Q: The target is a transcriptional regulator of the XRE family from Leuconostoc, possibly just one domain of it, with the sequence MNNKKGSVIKEIRKIRGISQQRLGVLIGSQSMVSRIENNKTEPTDHTILLLCDALNISFEEYFSAAFGKKKTT
The starting binder is an 88-residue minibinder, with the sequence SKEEARELRRLLYALLDIIFDFVGGEKDNSDEFLRLVEKIADRVSKKKKKKLERLFREFIKNRNDYELAVENGKQLLKLIVKIIKELQ

Predicted structure:
């Protein structure tokens, strides 16, 4: 299973101390945030950019979170 | 024009996806990657074209060194996102 975008967003949100509800308010849909974080829907890159802005991170920080641990083999 | 901006935005988002997949090691899409870089390069300023092509060559050159590939990917993404935000 390679739907890790939602897991990365969830991890960053938790580190930043932002509730799923608050992030939902910032992007206009808590149900969308929930579905993304639970890997029920694949977010578009536009949606990811909105999430990054709401979480106050850059897209490359999001990218780094996704791949910083990838090469453990 | 609005149509040119939409097409460039579409291409830029497609390139973000390919970079993500390429570093993830899930696809060997080098032909599609190059094609997208060329299409975008033809639609941006001369300065941005030169930078995009340089960063792409560095990324491809270093792709087998994971730490360099991640770092080069970040530089490409930074440029791509900058262009996207300039388009609105």
């Amino acid at each position: 299973m390679n739907n890790k975008k939602g897991s990365v967003i969830k991890e960053i949100r938790k580190i930043r101390g932002i509730s799923q509800q608050r992030l939902g308010v910032l992007i206009g849909s808590q149900s969308m945030v929930s579905r993304i974080e639970n890997n029920k829907t694949e977010p578009t890159d536009h949606t990811i950019l909105l999430l990054c802005d709401a979480l106050n991170i850059s897209f490359e920080e999001y990218f780094s979170a996704a791949f910083g641990k990838k090469k453990t083999t | 024009s609005k149509e040119e901006a939409r097409e460039l935005r579409r291409l830029l988002y497609a390139l973000l996806d390919i970079i993500f997949d390429f570093v993830g090691g899930e696809k060997d899409n080098s032909d599609e990657f190059l094609r997208l870089v060329e299409k975008i390069a033809d639609r941006v300023s001369k300065k941005k074209k030169k930078k995009l092509e340089r960063l792409f060559r560095e990324f491809i050159k270093n792709r087998n060194d994971y730490e360099l590939a991640v770092e080069n990917g970040k530089q490409l993404l930074k440029l791509i996102v900058k262009i996207i935000k300039e388009l609105q």
How does it sit on the target?

A: It lays two of its helices, the first and the fourth, against the target. From helix 1, Tyr13 and Leu16 reach the target's Asp45, with Tyr13 also on His46 and Leu49 and Leu16 also on Phe59. Further along, Ile19, Phe20 and Val23 cover Phe63, and the last two also cover Phe67. Asp17 forms a salt bridge with Lys5 but lies close to Asp45, which has the same charge. From helix 4, Tyr66 meets Phe67, Lys74 and Leu77 rest on Phe63, Val81 touches Leu49 and Phe59, and Lys85 pairs with Asp53. All of this, poses and effects on binding alike, comes from a structure prediction model, not from a laboratory test.

Q: Take histidine in place of Tyr66, at the start of the binder's helix 4. Does it do anything to binding at all?

A: Not really; the model calls it neutral. Tyr66 hydrogen-bonds to the backbone of the target's Phe67 and rests against that residue. His66 keeps the hydrogen bond but loses the packing. Perhaps the retained polar contact makes up for the smaller ring. The parent sequence stays as it was, with Tyr66.

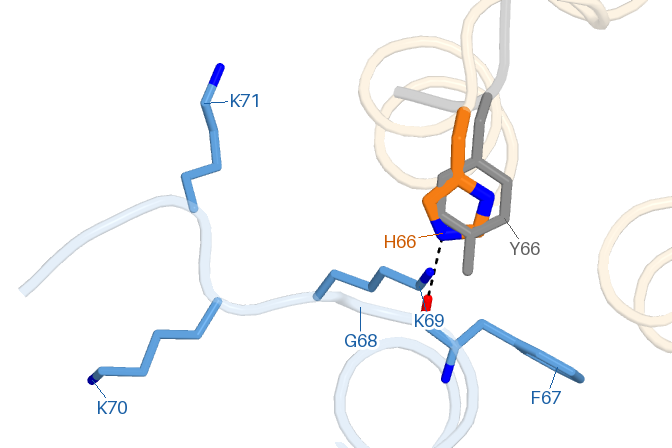
Histidine in place of Tyr66 (old side chain gray, new one orange), with target residues Phe67, Gly68 and Lys69 among those in blue. Dashes in these pictures mark polar contacts in a single prediction; the text follows the consensus of the predictions, so the two can differ.

Q: The next candidate has three swaps: glutamate in place of Phe20 on helix 1, and alanine in place of Asn72 and valine in place of Leu77 on helix 4. Could I trouble you to assess whether they turn this into a better or a worse binder?

A: A far better binder, by prediction. Phe20 packs on the target's Tyr62, Phe63 and Phe67. Glu20 gives up Tyr62, keeps both phenylalanines and gains a salt bridge with Lys5, though it sits near the like-charged Asp45. Val77 still covers Phe59 and Phe63 and adds Glu60, while residue 72 has no steady contact before or after. Nearby, Tyr66 shifts from Phe67 to Gly68 and Lys69. The new charge pairing with Lys5 is a plausible contributor, but the three swaps are not separated. All three enter the parent sequence.

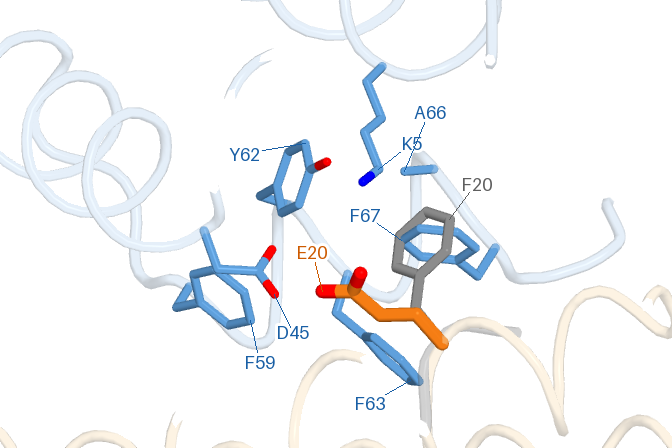
Glutamate in place of Phe20, with target residues Lys5, Asp45, Phe63 and Phe67 among those drawn.

Q: Imagine a version that differs from the parent sequence only by aspartate in place of Glu20. How would its affinity for the target compare?

A: Lower affinity than the parent is expected. Asp20 keeps the salt bridge with Lys5 and the awkward closeness to Asp45, but it covers only Phe67, where Glu20 covers Phe63 as well. The charge is unchanged, so the shorter side chain's reduced reach is the likely reason. Glu20 stays.

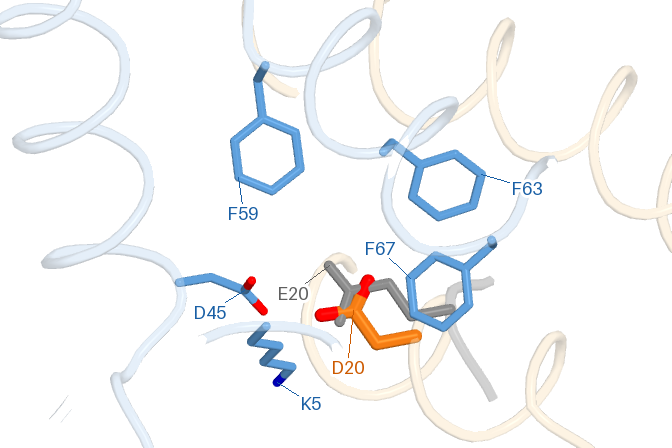
Aspartate in place of Glu20, with target residues Lys5, Asp45, Phe59, Phe63 and Phe67.

Q: Now three swaps on helix 1: asparagine in place of Tyr13, phenylalanine in place of Leu16 and lysine in place of Glu20. Is the binder improved by them?

A: It appears not; predicted binding worsens by a large margin. In the parent sequence, Tyr13 packs on Asp45, His46 and Leu49 and hydrogen-bonds to His46, Leu16 covers Asp45 and Phe59, and Glu20 pairs with Lys5. For this candidate the model settles on no reliable placement, so there are no new contacts to read. Lys20 would put a positive charge where Glu20 meets the positive Lys5, which may contribute, but the swaps cannot be told apart. None is kept.

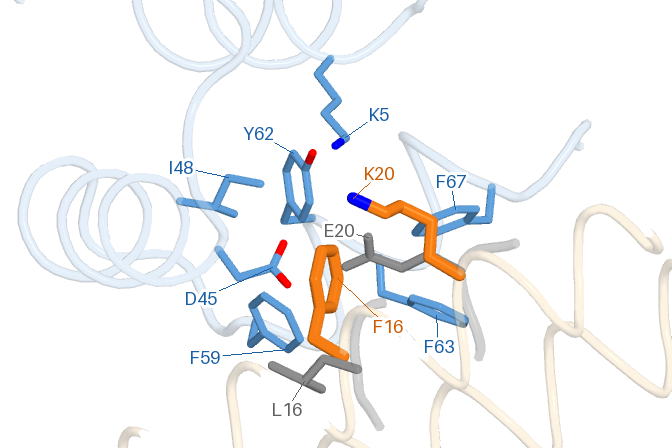
Phenylalanine in place of Leu16 and lysine in place of Glu20, with target residues Lys5, Asp45, Phe59 and Phe63 among those drawn.

Q: Next, tyrosine in place of Asp17, also on helix 1. Tell me if it compromises binding.

A: Yes, binding is predicted to be badly compromised, and this swap stands alone, so the loss belongs to it. In the parent sequence, Asp17 no longer has its original salt bridge with Lys5 and simply sits near the like-charged Asp45. Tyr17 removes that charge, yet the model finds no dependable pose. Its much greater bulk is the likelier problem. Asp17 remains.

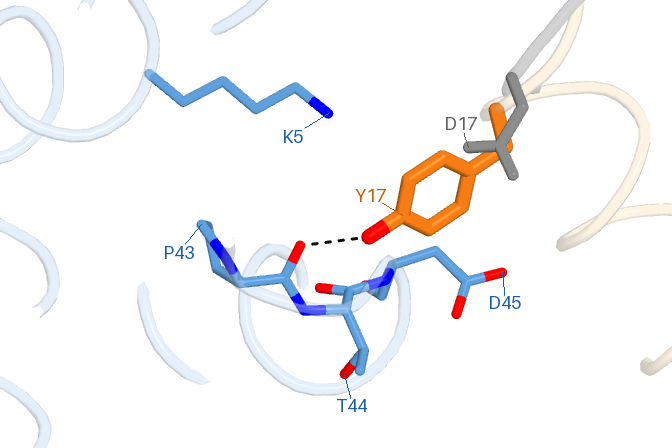
Tyrosine in place of Asp17, with target residues Lys5, Pro43, Thr44 and Asp45.

Q: Consider tryptophan in place of Tyr13, isoleucine in place of Leu16 and glutamate in place of Val77. Is the interaction with the target likely to be reinforced?

A: No, it is likely undermined, and the predicted drop is large. Tyr13 and Leu16 hold the Asp45 side of the site, while Val77 packs on Phe59, Glu60 and Phe63. Again no trustworthy pose emerges. Glu77 would bring a negative charge to a greasy spot beside the target's own Glu60, a reasonable suspect, though the trio gives no way to confirm it. The parent sequence is unchanged.

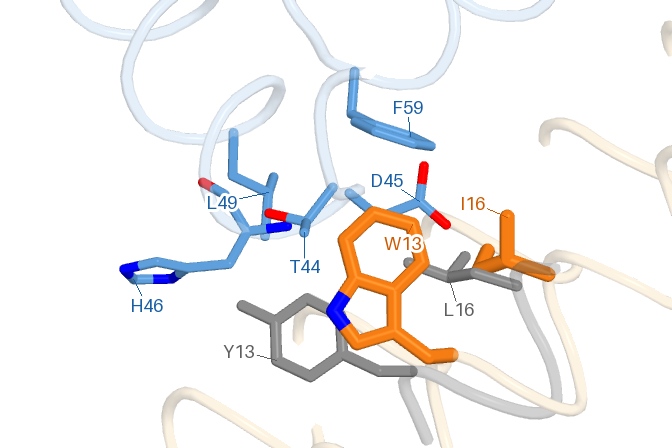
Tryptophan in place of Tyr13 and isoleucine in place of Leu16, laid onto the earlier design's pose, with target residues Thr44, Asp45, His46, Leu49 and Phe59.

Q: What about alanine in place of Glu20 together with arginine in place of Lys74 on helix 4? Does the pair do anything to binding at all?

A: Yes, it weakens it severely, according to the model. Glu20 supplies the salt bridge with Lys5 and packing on Phe63 and Phe67; Lys74 lies along Glu60, Phe63 and Ser64. The candidate's pose is too uncertain to compare contacts. Alanine has neither the charge nor the length of Glu20, which may explain part of the loss, but the role of Arg74 is left open. Both original residues stay.

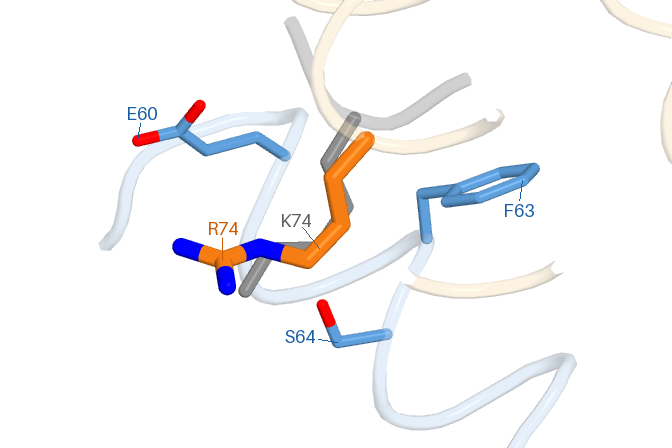
Arginine in place of Lys74, with target residues Glu60, Phe63 and Ser64.

Q: Let's return to histidine in place of Tyr66, this time in the current parent sequence. Could I trouble you to assess whether it makes a better or a worse binder?

A: A better binder, by prediction, where the same swap was neutral in the starting design. Tyr66 now hydrogen-bonds to the backbone of Phe67 and packs on Gly68 and Lys69. His66 keeps the hydrogen bond and packs on Lys70 instead. These contacts don't clearly explain the gain; they show only that the surroundings of residue 66 have changed since the first attempt. His66 joins the parent sequence.

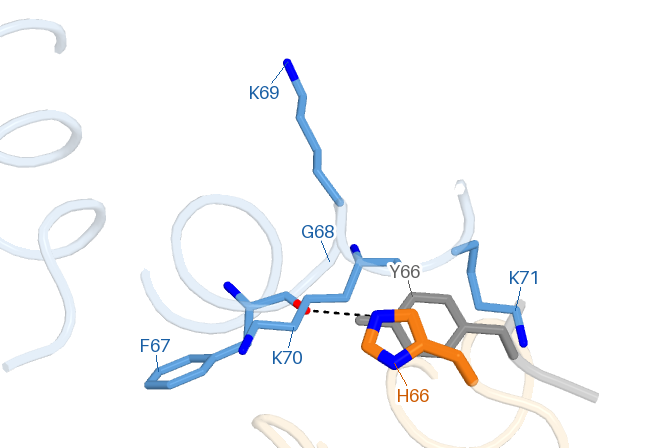
Histidine in place of Tyr66 in the updated parent sequence, with target residues Phe67, Gly68, Lys69, Lys70 and Lys71.

Q: Imagine a version that differs from the parent sequence by leucine in place of Val23 on helix 1, and proline in place of Glu67 and glutamine in place of Gly73 on helix 4. How would its affinity compare?

A: Far lower affinity is predicted. Val23 packs on the target's Phe63 and Phe67, Gly73 just grazes Phe63, and Glu67 has no steady contact. The candidate has no well-defined pose. Leu23 and Gln73 both add bulk close to Phe63, which could crowd the interface, but Pro67 might also disturb the helix, and nothing here separates them. All three swaps are dropped.

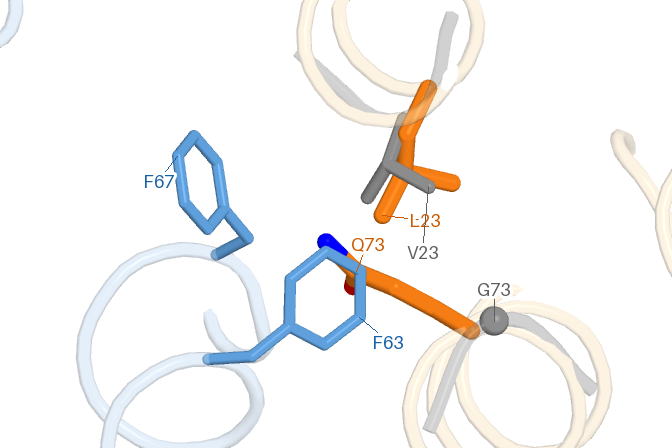
Leucine in place of Val23 and glutamine in place of Gly73, laid onto the earlier design's pose, with target residues Phe63 and Phe67.

Q: Is this binder improved by methionine in place of Val81, towards the far end of helix 4?

A: It appears not; binding is predicted to worsen greatly, from this one swap. Val81 packs on both Leu49 and Phe59, whereas Met81 keeps only Phe59. Tyr13 also loses its hydrogen bond to His46, although Val70 picks up Phe67. Both side chains are greasy, so the likely fault is methionine's longer, more flexible shape. Val81 stays.

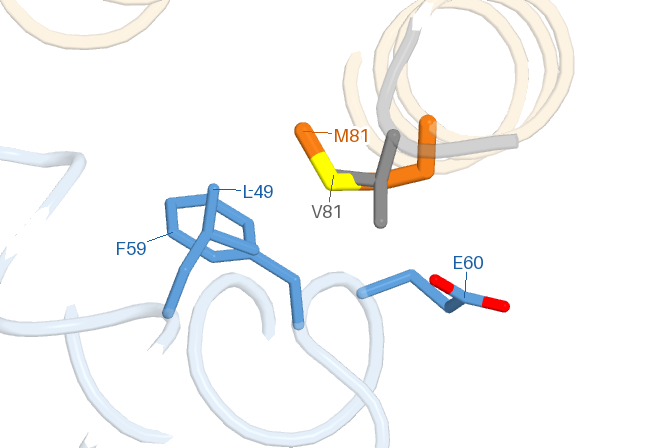
Methionine in place of Val81, with target residues Leu49, Phe59 and Glu60.

Q: Tell me if alanine in place of Asp42, on helix 2, compromises binding.

A: No, binding is predicted to stay intact. Neither Asp42 nor Ala42 makes a steady contact with the target, so losing the charge there costs nothing visible. The parent sequence keeps Asp42.

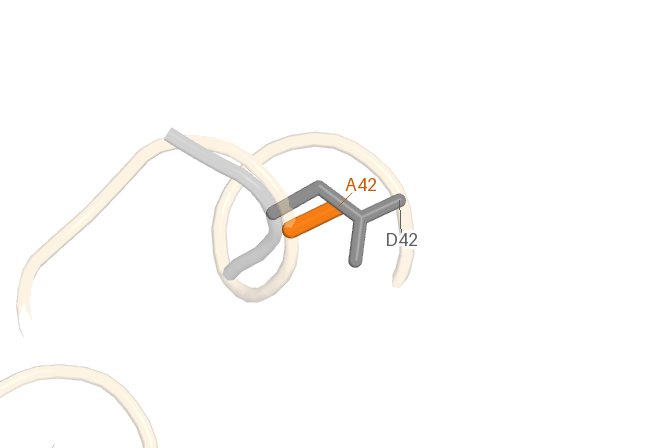
Alanine in place of Asp42, with no target residue close enough to be drawn.

Q: Another trio: leucine in place of Ile19 and aspartate in place of Gly24, both on helix 1, and glutamate in place of Asp65 in a loop. Is the interaction with the target likely to be reinforced?

A: No, it is likely left as is. Leu19 packs on Phe63 just as Ile19 does, and residue 65 touches nothing steadily in either form. Gly24 only grazes Lys70, while Asp24 gains a salt bridge with Lys4 and packing on Phe67. That looks like an improvement, yet no net benefit is predicted; exposed salt bridges often add little. The swaps are not carried forward.

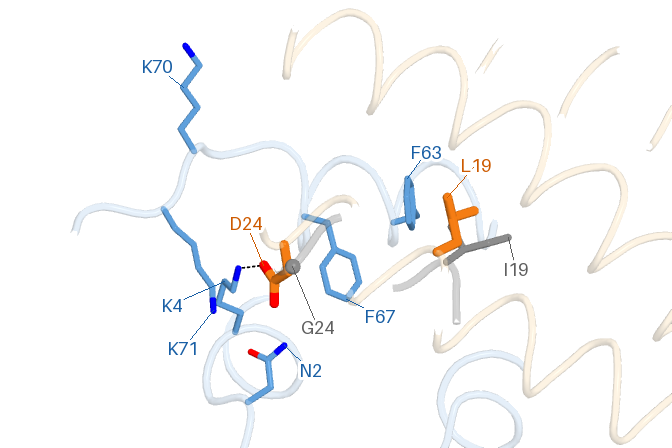
Aspartate in place of Gly24 and leucine in place of Ile19, with target residues Lys4, Phe63, Phe67 and Lys70 among those drawn.

Q: Does aspartate in place of Glu67, near the start of helix 4, do anything to binding at all?

A: Not really; the prediction is neutral. The charge is the same, the side chain is slightly shorter, and neither version holds a steady contact with the target. Glu67 stays in the parent sequence.

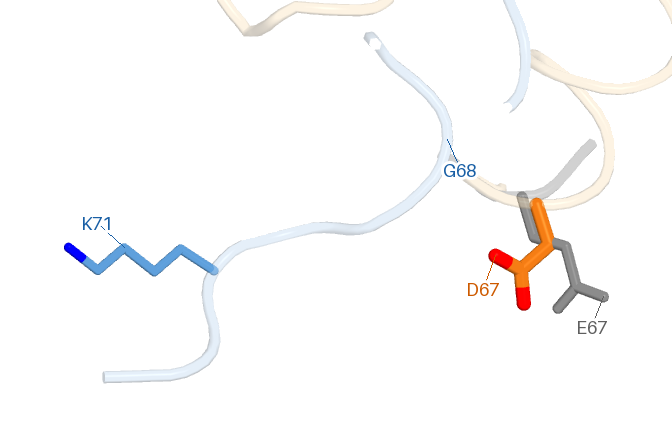
Aspartate in place of Glu67, with target residues Gly68 and Lys71.

Q: Could I trouble you to assess serine in place of Asp17 on helix 1, paired with leucine in place of Asn29 in a loop? A better or a worse binder?

A: A better binder, the model suggests. Asp17 sits near the like-charged Asp45; Ser17 is small and uncharged and only brushes it. Relief of that repulsion is a plausible reason. Residue 29 has no steady contact in either form, but the pair was not split, so its share is unknown. The gain comes even though His66 loses its hydrogen bond to the backbone of Phe67. Both swaps enter the parent sequence.

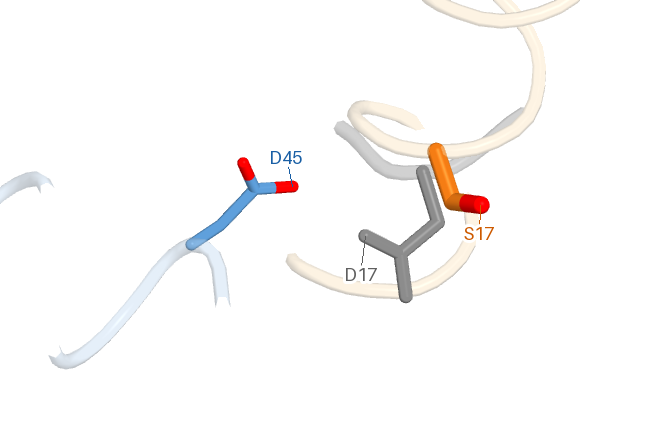
Serine in place of Asp17, with target residue Asp45.

Q: Imagine a version that differs from the parent sequence by alanine in place of both Glu71 and Lys74 on helix 4. How would its affinity compare?

A: Comparable affinity, roughly unchanged, is predicted. Glu71 has no steady contact to lose. Lys74 packs on Phe63 and Ser64, and Ala74 keeps only Phe63. Elsewhere, Glu20 regains its salt bridge with Lys5, His66 its hydrogen bond to the backbone of Phe67, and Val70 packs on Phe67. Those gains may offset the shorter side chain. The parent sequence stands.

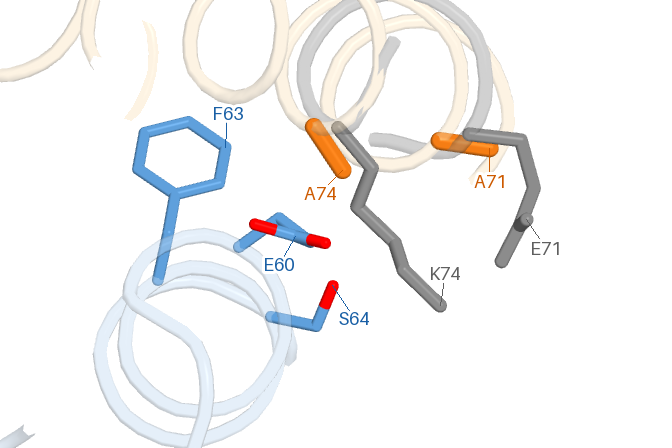
Alanine in place of Lys74 and of Glu71, with target residues Glu60, Phe63 and Ser64.

Q: Is this binder improved by glutamate in place of Lys2 and alanine in place of Glu7, both on helix 1, with glycine in place of Leu68 on helix 4?

A: It appears not; no change is predicted. None of the three positions has a steady contact with the target before or after, which fits the flat result. The original residues are retained.

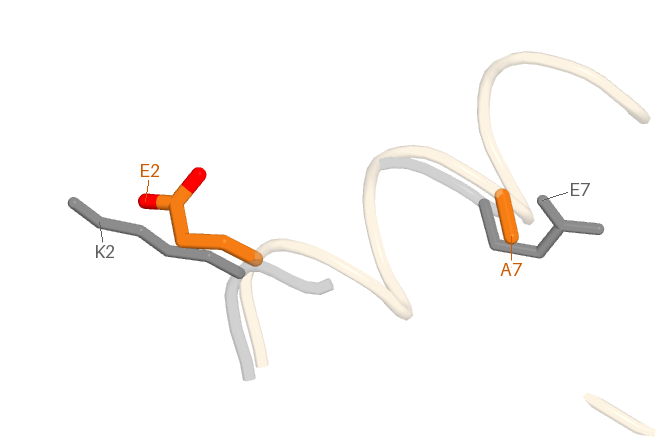
Glutamate in place of Lys2 and alanine in place of Glu7, with no target residue close enough to be drawn.

Q: And alanine in place of Lys74 alone? Tell me if it compromises binding.

A: No, binding is predicted to stay intact. Ala74 gives up Ser64 but keeps Phe63, while His66 regains its hydrogen bond to the backbone of Phe67 and Val70 packs on Phe67. Lysine's extra length and charge seem to matter little here. Lys74 nevertheless stays, since nothing is gained.

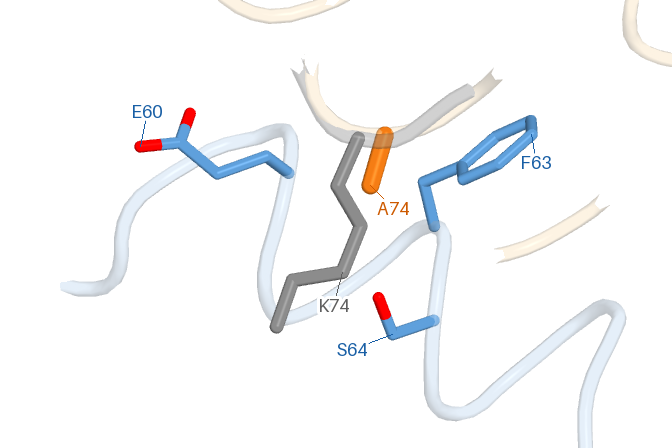
Alanine in place of Lys74, with target residues Glu60, Phe63 and Ser64.

Q: Which sequence does that leave as the best?

A: The one carrying Ser17, Glu20, Leu29, His66, Ala72 and Val77, predicted to bind far better than the starting design: SKEEARELRRLLYALLSIIEDFVGGEKDLSDEFLRLVEKIADRVSKKKKKKLERLFREFIKNRNDHELAVEAGKQLVKLIVKIIKELQ

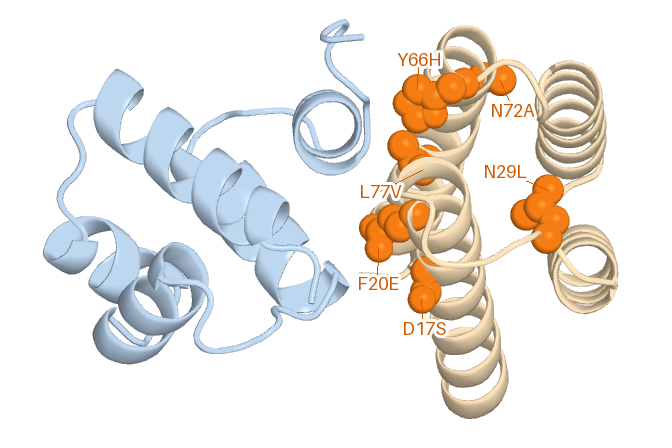
The whole final complex, target pale blue and binder pale orange, with the side chains that differ from the start as orange spheres.

Q: So what does this target want from a binder?

A: The predictions favor two helices closing over a greasy patch, Leu49, Phe59, Phe63 and Phe67, with charged residues around it. On helix 1, Tyr13 and Leu16 serve the Asp45 side; every candidate that changed them fares far worse, though always with other swaps alongside. Position 19 wants a greasy side chain, and leucine seems as good as isoleucine. Position 20 favors glutamate, long enough to lie on the phenylalanines and negative near Lys5, although that salt bridge comes and goes between models. Aspartate alone is worse there, and alanine and lysine appear only in failed combinations.

On helix 4, compact valines suit positions 77 and 81. Methionine at 81 is clearly costly on its own, while the case against glutamate at 77 rests on a combination. Lys85 pairs with Asp53 but was never varied. Position 66 accepts histidine, whose benefit depends on its surroundings, and position 74 tolerates alanine.

What to avoid is bulk at position 17, where tyrosine alone is ruinous. Negative charge there, facing Asp45, also looks unhelpful, since serine came with a gain, though Leu29 came with it. Residues without steady contact, such as 42 and 67, mostly tolerate mild swaps, so they are unlikely places to look for large gains. And a new contact is no guarantee: the salt bridge from Asp24 to Lys4 brought no predicted benefit.